Reshaping a nanobody against RecO

The target is the DNA repair protein RecO from an unclassified Elusimicrobiota bacterium, possibly a single domain of it: MIFCDRGIVLWRRPLRENDRIVTVYTEERGKLEVNFKSVRLPKGKLKALSEPISFGDYRFFLKNGSNFPVCTGGKTLSVFPGIRRDMDRMVMALYCCEVVSRLTPAHSPSAEKYELLLGALRELDAGGLSRWMRYAFALRVMECAGFGLRHTASGLDAALWETLHAGAWAEVHALKGRPGDSDYLDNLLARFFEEQIGQRLKTEEFF

The starting binder was a 113-residue nanobody: QVQLQESGGGLVQPGGSLRLSCAASGTIFFLFEMGWYRQAPGKERELVASINFFGTKTYAESVEGRFTISRDNVKNTLYLQMNSLKPEDTAMYYCRDEFDESWGQGTQVTVSS

The predicted pose of the binder on its target:
Amino acid sequence: MIFCDRGIVLWRRPLRENDRIVTVYTEERGKLEVNFKSVRLPKGKLKALSEPISFGDYRFFLKNGSNFPVCTGGKTLSVFPGIRRDMDRMVMALYCCEVVSRLTPAHSPSAEKYELLLGALRELDAGGLSRWMRYAFALRVMECAGFGLRHTASGLDAALWETLHAGAWAEVHALKGRPGDSDYLDNLLARFFEEQIGQRLKTEEFF
Amino acid sequence: QVQLQESGGGLVQPGGSLRLSCAASGTIFFLFEMGWYRQAPGKERELVASINFFGTKTYAESVEGRFTISRDNVKNTLYLQMNSLKPEDTAMYYCRDEFDESWGQGTQVTVSS
């Protein structure tokens, strides 16, 4: 079966000498594990399409009885050059990818979650970044995944809590908060991920 | 630019063990995605083991169960524990930063009586 979809590369791992298994979060088919042939060779045709934190149009082939589609081509739409030039933006982008990956079952599409990730990467690419962004992103993905806290009581100021859940990125970046608000949010998210996936997020240690 | 320096190679008897280290320096903040490769004389360089930024490990079939990759992001060091070494493991071993696509200079492992 041949199919096309837009997707965002979340991460990758090597497969044999010259190939990679690439986790692609697709708009219509959710999270896919995809074989990218010859991308570890210097001149492999699909190499750019397999780079982490890339957005593109992808063409896939799924052989009958196979668990892994093969990428047969595509077109890079963005590599987010603004993210790639700034380590703090790269770490935040990797955080966003980890959150989506850990809260997304394989083959489980969600237009809301997909657009949230793409929008966050575009915001980072444009230079928007704040300490509040990771809290807002995680809470919003939790909402998409059925773990929403938006309408529950919190220990935070009500306007701050609402902005984290639903504010535009410019509003999130303008948040001021109070002493202890970040510690509250860190503990909230750490408890959630320990309960849901049995561990803290790997990227958490870089914040 | 990331700079990689391997160490810990040497001569070892069949059935022995070695631990390779790869120290990273330069403009690196932590090891995102790393691999160990080896090249025997007259052969192409081949993947031995890898670890991605979430800690997922992958091994070549010929070394699975005998070799263990690990990393320490505080020390910016990648490790390869090699147990039950065989003569066919004789090769120059290289570490690679897969994200930056940088290579180390290599450390020789020789398994011989």
């Amino acid at each position: 079966m041949i199919f096309c979809d837009r997707g965002i590369v979340l991460w990758r791992r090597p497969l044999r000498e010259n190939d990679r298994i690439v986790t692609v979060y697709t708009e219509e088919r959710g999270k896919l594990e995809v074989n990218f042939k010859s991308v570890r060779l210097p001149k492999g045709k699909l190499k750019a399409l397999s780079e982490p934190i890339s957005f593109g149009d992808y063409r896939f082939f799924l052989k009958n009885g196979s668990n892994f589609p093969v990428c047969t081509g595509g077109k890079t739409l963005s590599v987010f050059p603004g993210i790639r030039r700034d380590m703090d933006r790269m770490v935040m982008a990797l955080y966003c990818c980890e959150v989506v990956s850990r809260l997304t079952p394989a083959h489980s599409p969600s237009a809301e979650k997909y657009e949230l990730l793409l929008g966050a990467l575009r915001e980072l690419d444009a230079g928007g970044l704040s300490r509040w962004m990771r809290y807002a992103f995680a809470l919003r993905v939790m909402e998409c995944a059925g773990f929403g806290l938006r309408h529950t009581a919190s220990g935070l100021d009500a306007a701050l809590w609402e902005t984290l859940h639903a504010g535009a990125w410019a509003e999130v970046h303008a948040l001021k908060g109070r002493p202890g608000d970040s510690d509250y949010l860190d503990n909230l998210l750490a408890r959630f991920f320990e309960e849901q996936i049995g561990q803290r997020l790997k990227t958490e240690e870089f914040f | 630019q990331v700079q990689l320096q391997e160490s810990g190679g040497g001569l070892v008897q069949p059935g022995g063990s070695l631990r390779l280290s790869c120290a990273a320096s330069g403009t690196i903040f932590f090891l995102f995605e790393m691999g160990w490769y080896r090249q025997a004389p007259g052969k192409e360089r081949e993947l031995v083991a890898s670890i991605n930024f979430f800690g997922t490990k992958t091994y070549a079939e010929s070394v699975e169960g005998r070799f263990t990759i690990s990393r320490d992001n505080v020390k910016n060091t990648l490790y390869l524990q090699m147990n039950s070494l065989k003569p066919e493991d004789t090769a120059m071993y290289y570490c690679r930063d897969e994200f930056d696509e940088s290579w180390g200079q290599g450390t020789q492992v020789t398994v011989s009586s």

The site spanned a strand region of RecO, including Trp11, Arg12 and Pro14, and neighboring helices bearing Met87, Leu94 and Phe206. The nanobody approached it with all three binding loops (CDR1, CDR2 and CDR3) and some framework residues. Numbering runs sequentially along each chain, with no antibody scheme, and every swap refers to the binder.

All structures and binding effects here were computed, and none was measured in a laboratory. Each candidate was built on the running best, which at first was the starting design.

Candidate 1. The predicted effect of F54S on binding was a reduction. In CDR2, Phe54 had rested against RecO's Trp11 and Glu98, and with serine there was no reliable placement for the binder. A small polar group probably could not replace the ring's broad surface, and the swap was dropped.

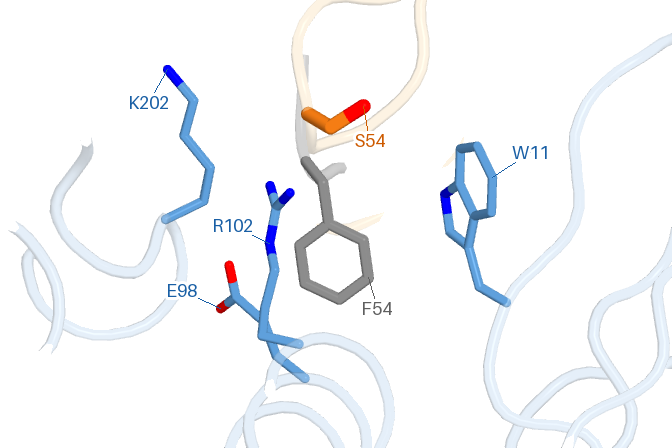
F54S beside RecO's Trp11, Glu98, Arg102 and Lys202, with the old side chain gray, the new one orange and target residues blue. Here and below, any dashes link polar atoms that lie close in one sampled model; some don't hold up in repeat predictions, and the text doesn't count them.

Candidate 2. With F32M in place, modelled binding was about the same as for the running best. Phe32 in CDR1 had only grazed RecO's Leu94, whereas methionine settled against both Met90 and Leu94. A flexible, greasy side chain suits such neighbors, but the added contact brought no clear benefit, so Phe32 stayed.

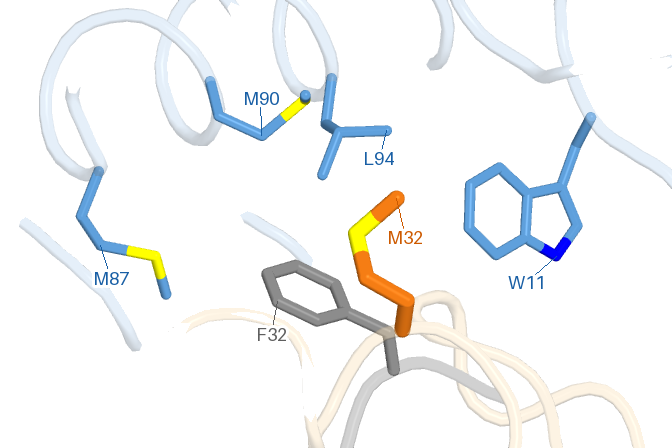
F32M with RecO's Trp11, Met87, Met90 and Leu94.

Candidate 3. When F53A was applied, predicted binding strengthened greatly. This CDR2 position touched RecO's Leu94 both before and after. Neighboring Phe54 gained contact with the target's Cys97, while the binder's Glu98 lost its salt bridge to RecO's Arg40. The bulky ring may have been keeping the loops from seating closely. This became the running best, in which Phe32 now lay against RecO's Met87, Met90, Val91, Leu94 and Phe206.

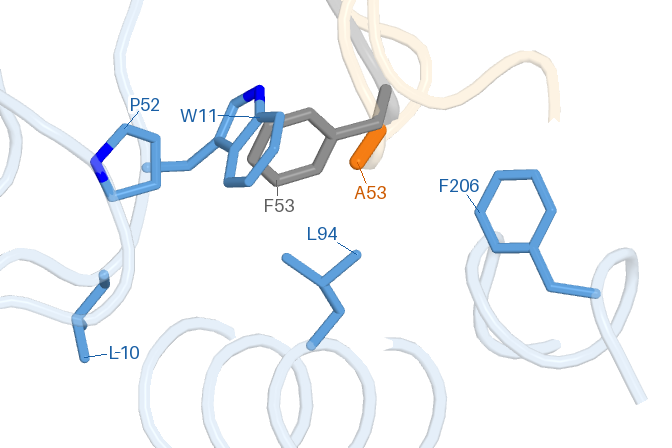
F53A with RecO's Trp11, Pro52, Leu94 and Phe206.

Candidate 4. The F32Y variant was predicted to bind far less tightly than the running best. Of Phe32's nonpolar partners on RecO, tyrosine kept only Met90, and it picked up Pro52. The binder's Phe30 also lost the target's Met87, though Thr56 gained its Trp11. Burying a hydroxyl among greasy side chains is costly, which may be why the ring shifted. The swap was discarded.

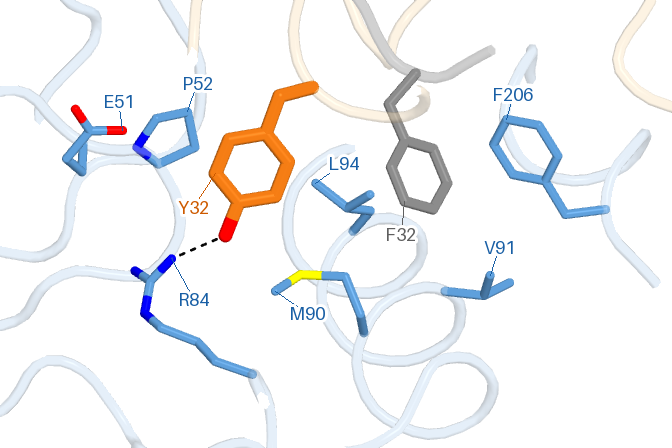
F32Y with RecO's Pro52, Met90, Val91, Leu94 and Phe206.

Candidate 5. The T58A variant was expected to bind much less strongly than the running best. At this CDR2 position, alanine touched RecO's Pro14 just as threonine had, but the binder's Ala53 lost the target's Leu94. Threonine may have helped position the loop, although the contacts hardly explain so large a drop. Thr58 stayed.

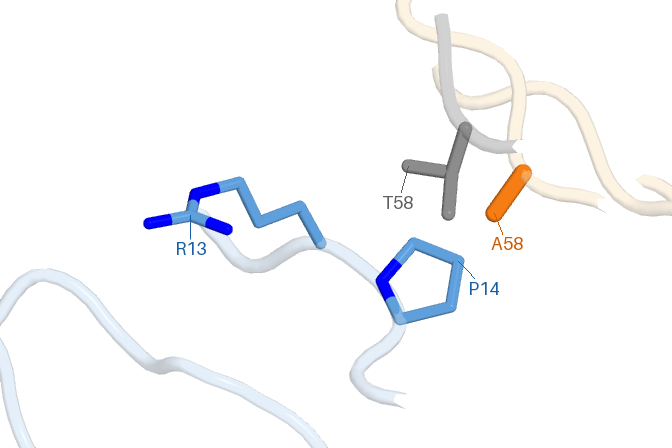
T58A with RecO's Arg13 and Pro14.

Candidate 6. Judged against the running best, E33V caused a large reduction in predicted binding. Glu33 in CDR1 had formed a salt bridge with RecO's Arg12, whereas valine merely leaned on Arg12 and Pro14. The binder's Asn52 lost its hydrogen bond to the Arg12 backbone, and Ala53 lost the target's Leu94. New contacts, from Leu31 to RecO's Leu94 and from Tyr37 and Arg96 to its Glu17, apparently could not make up for these losses. The swap was dropped.

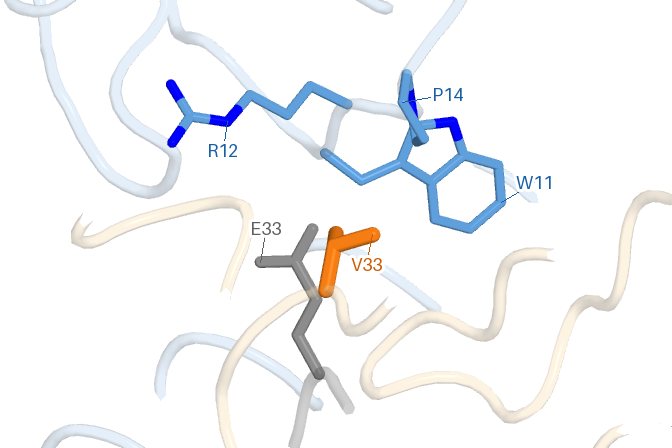
E33V with RecO's Trp11, Arg12 and Pro14.

Candidate 7. With E33N in place, computed binding was far weaker than for the running best. Asparagine is polar but uncharged and shorter than glutamate, so it could not reproduce the salt bridge to RecO's Arg12. No convincing bound arrangement emerged, and Glu33 stayed.

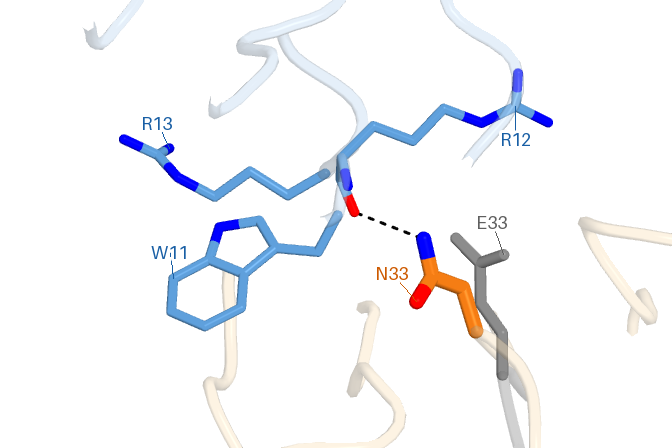
E33N with RecO's Trp11, Arg12 and Arg13.

Candidate 8. When F30E was applied, predicted binding weakened sharply. Phe30 in CDR1 had covered RecO's Met87, Val91 and Phe206, and the variant could not be placed with confidence. A charge on that nonpolar patch would probably give up water and find no partner in return. The swap was not kept.

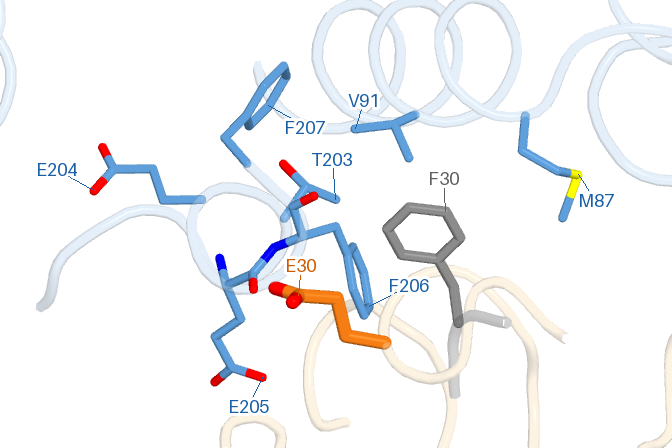
F30E laid onto the earlier design's pose, with RecO's Met87, Val91, Glu205 and Phe206.

Candidate 9. The E33D variant was predicted to bind much less tightly than the running best. Aspartate preserved the charge that had paired with RecO's Arg12, yet the complex had no dependable structure. Alongside the valine and asparagine results, this suggested that glutamate's length mattered as well as its charge. Glu33 was retained.

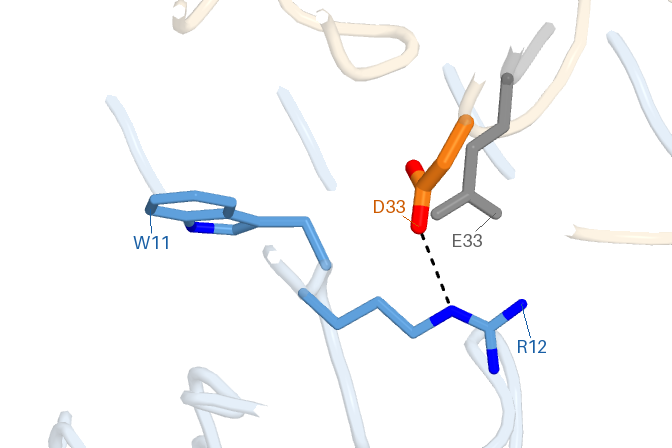
E33D with RecO's Trp11 and Arg12.

Candidate 10. The F32H variant was expected to bind far less strongly than the running best. Phe32 had been nestled among RecO's Met87, Met90, Val91, Leu94 and Phe206, and with histidine the binder's position became uncertain. Like tyrosine, histidine brings polar atoms to a nonpolar patch, whereas methionine had been tolerated in the starting design. Phe32 stayed.

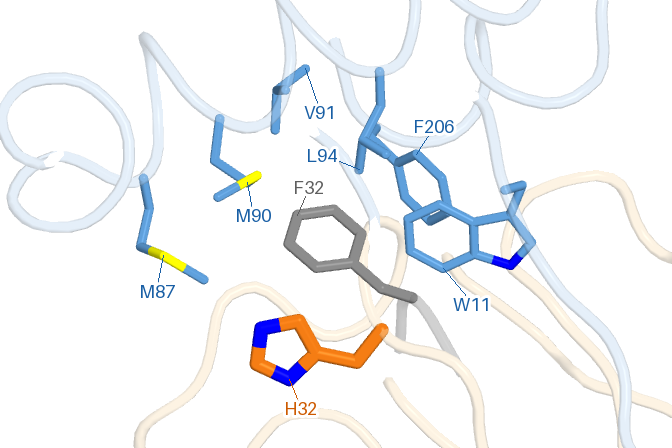
F32H laid onto the earlier design's pose, with RecO's Met87, Met90, Val91, Leu94 and Phe206.

Candidate 11. The modelled effect of N52Q on binding was a large reduction. Asn52 in CDR2 had hydrogen-bonded to the backbone of RecO's Arg12, and glutamine left no trustworthy binding geometry. A strand's backbone has little freedom to move, so the same amide on a longer arm may have overshot. The swap was discarded.

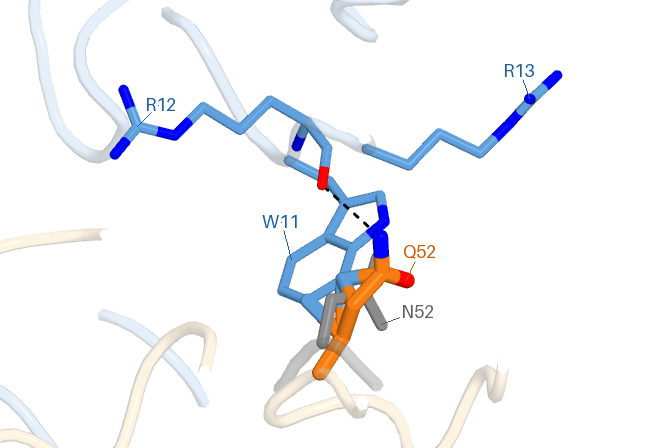
N52Q with RecO's Trp11, Arg12 and Arg13.

Candidate 12. With F29E in place, predicted binding was far stronger than for the running best. Phe29 in CDR1 had touched RecO's Met87 at the start but by now made no consistent contact. Glutamate only brushed Met87, and the binder's Ile28 lost its contact there. These changes do not explain the gain, though an exposed position may simply suit a charged side chain better. This became the running best.

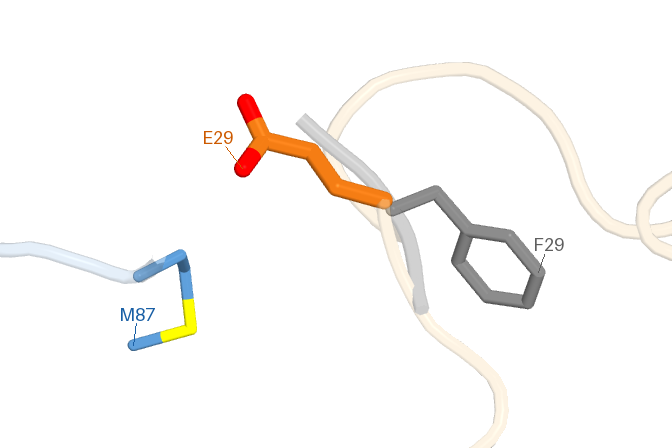
F29E with RecO's Met87.

Candidate 13. When F99N was applied, computed binding weakened greatly. Phe99 in CDR3 had pressed against RecO's Trp11 and Met90, while asparagine only skimmed Trp11 and Arg12. The small amide probably left nonpolar surface uncovered, and Phe99 was kept.

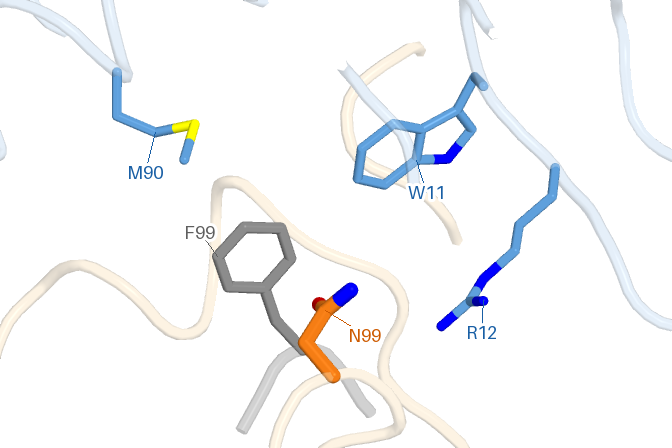
F99N with RecO's Trp11, Arg12 and Met90.

Candidate 14. The T56D variant was predicted to bind more tightly than the running best. Thr56 in CDR2 had barely reached RecO's Arg13, and aspartate made no lasting contact, but the binder's Ala53 gained the target's Phe206. The benefit may have come from a shift in the loop or from longer-range attraction to nearby positive charges. This became the running best.

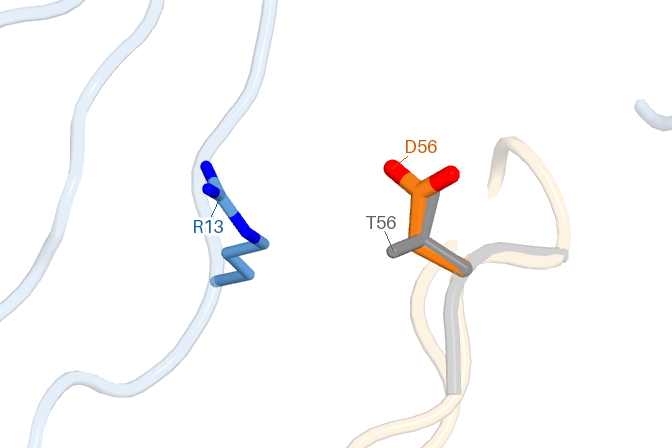
T56D with RecO's Arg13.

Candidate 15. The A53V variant was expected to bind much less strongly than the running best. Ala53 had touched RecO's Trp11, Leu94 and Phe206, and valine lost Trp11. The binder's Arg71 also lost a salt bridge to the target's Glu205, while Glu29 settled onto its Met87. As with the original phenylalanine, extra bulk may have been hard to fit in this version of the loop. Ala53 stayed.

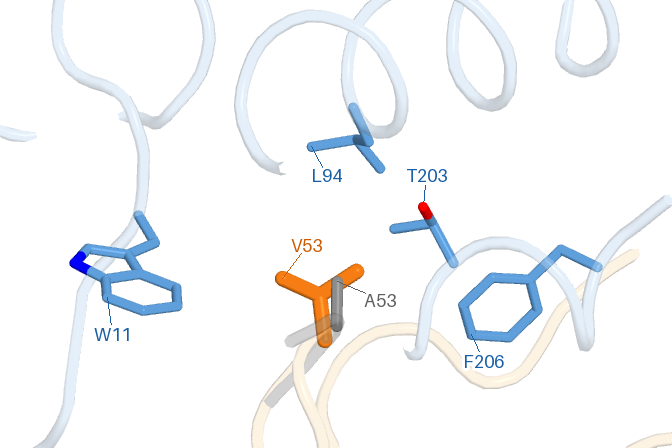
A53V with RecO's Trp11, Leu94, Thr203 and Phe206.

Candidate 16. Judged against the running best, A53V + F54I + G55D improved predicted binding. This time Val53 kept RecO's Trp11 along with Leu94 and Phe206. Ile54 held the target's Trp11 and Glu98 but gave up Cys97, Thr203 and a backbone hydrogen bond to Arg102. Where Gly55 had only grazed RecO's Lys202, Asp55 lay against it and formed a salt bridge. In CDR3, the binder's Glu98 gained a backbone hydrogen bond to the target's Arg12, and Phe99 reached its Pro52. Glu33 and Asn52 lost RecO's Trp11, and the bridge from Arg71 to its Glu205 broke again, so that loss alone seems unlikely to explain the previous candidate. A smaller neighbor may have made room for valine, or the new charge pair may have offset its cost, but no single swap could be credited. All three were carried forward.

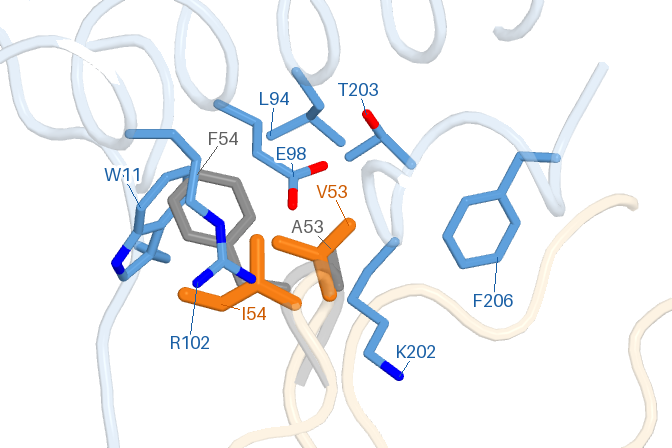
A53V + F54I with RecO's Trp11, Leu94, Glu98, Lys202 and Phe206.

Candidate 17. With T58P in place, modelled binding was about the same as for the running best. Proline kept threonine's contact with RecO's Pro14, while the binder's Asp55 came close to the like-charged Glu205 of the target. Proline may supply bulk or stiffness that alanine lacked, and the hydroxyl appeared dispensable. With no clear gain, Thr58 stayed.

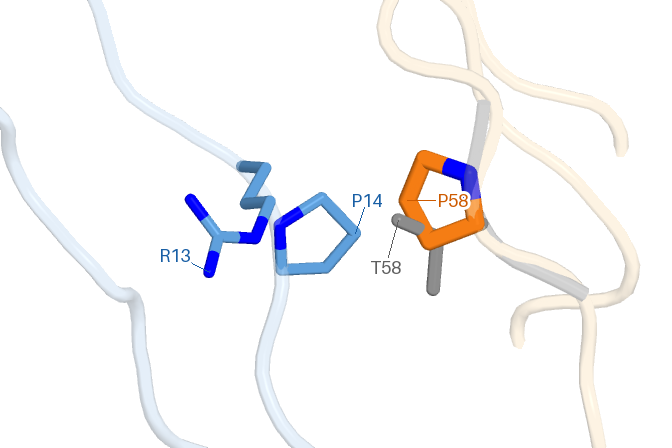
T58P with RecO's Arg13 and Pro14.

Candidate 18. When F32W + E33D + D55E was applied, predicted binding weakened sharply. Trp32 traded RecO's Met90 for Met87 while keeping Val91, Leu94 and Phe206. Asp33 formed the salt bridge to the target's Arg12 but no longer lay against it. Glu55 still paired with RecO's Lys202 but also approached its negative Glu205. The binder's Asn73 lost a hydrogen bond to that Glu205, and Phe99 lost the target's Met90. E33D was a plausible contributor given its earlier result, but the effects could not be separated, and the set was dropped.

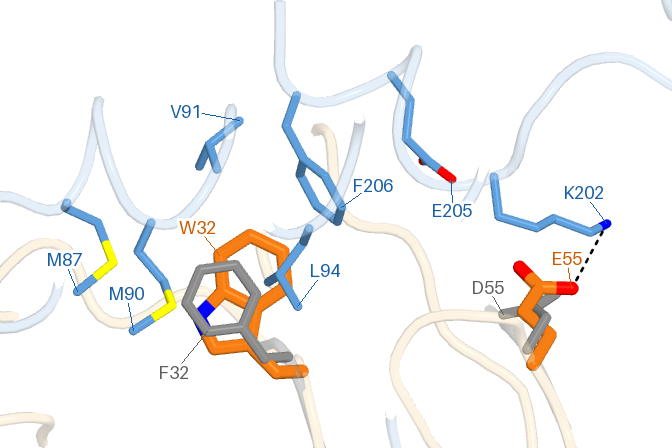
F32W + D55E with RecO's Met87, Met90, Leu94, Lys202, Glu205 and Phe206.

The best design overall was candidate 16, which differed from the start by F29E + F53V + F54I + G55D + T56D. It had a confidently modelled interface and was predicted to bind far more strongly than the starting nanobody.

Its sequence was: QVQLQESGGGLVQPGGSLRLSCAASGTIEFLFEMGWYRQAPGKERELVASINVIDDKTYAESVEGRFTISRDNVKNTLYLQMNSLKPEDTAMYYCRDEFDESWGQGTQVTVSS

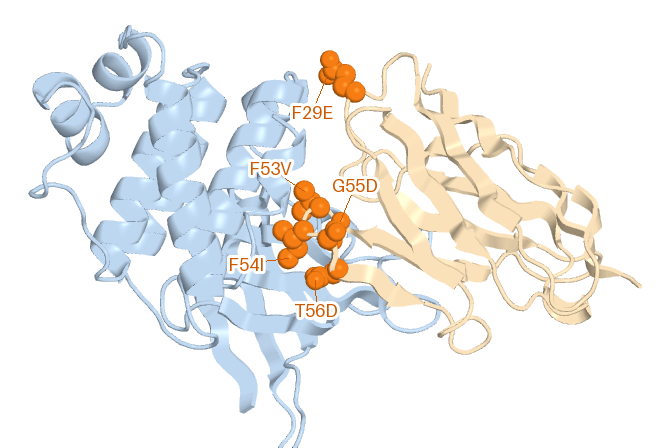
The whole final complex, with RecO pale blue, the binder pale orange and side chains that differ from the start as orange spheres.

For this site, the predictions favor a nonpolar core. The binder's Phe30 and Phe32 together covered RecO's Met87, Met90, Val91, Leu94 and Phe206, while Phe99 covered its Pro52 and Met90. In CDR2 they favor modest bulk at position 53, either alanine or valine accompanied by Ile54 and Asp55, and a sizeable hydrophobic side chain at 54 against the target's Trp11.

Around that core, they favor polar groups of the right length: Glu33 for the charge of RecO's Arg12 and Asn52 for its backbone. Asp55 paired with the target's Lys202, though it was never tried alone. Acidic residues suited the peripheral binder positions 29 and 56, and threonine or proline suited 58, against RecO's Pro14.

The predictions argue against polar or charged side chains at binder positions 30, 32 and 99, serine at 54, phenylalanine at 53 and alanine at 58. They also discourage changing the length of Glu33 or Asn52, even when the chemical group stays the same.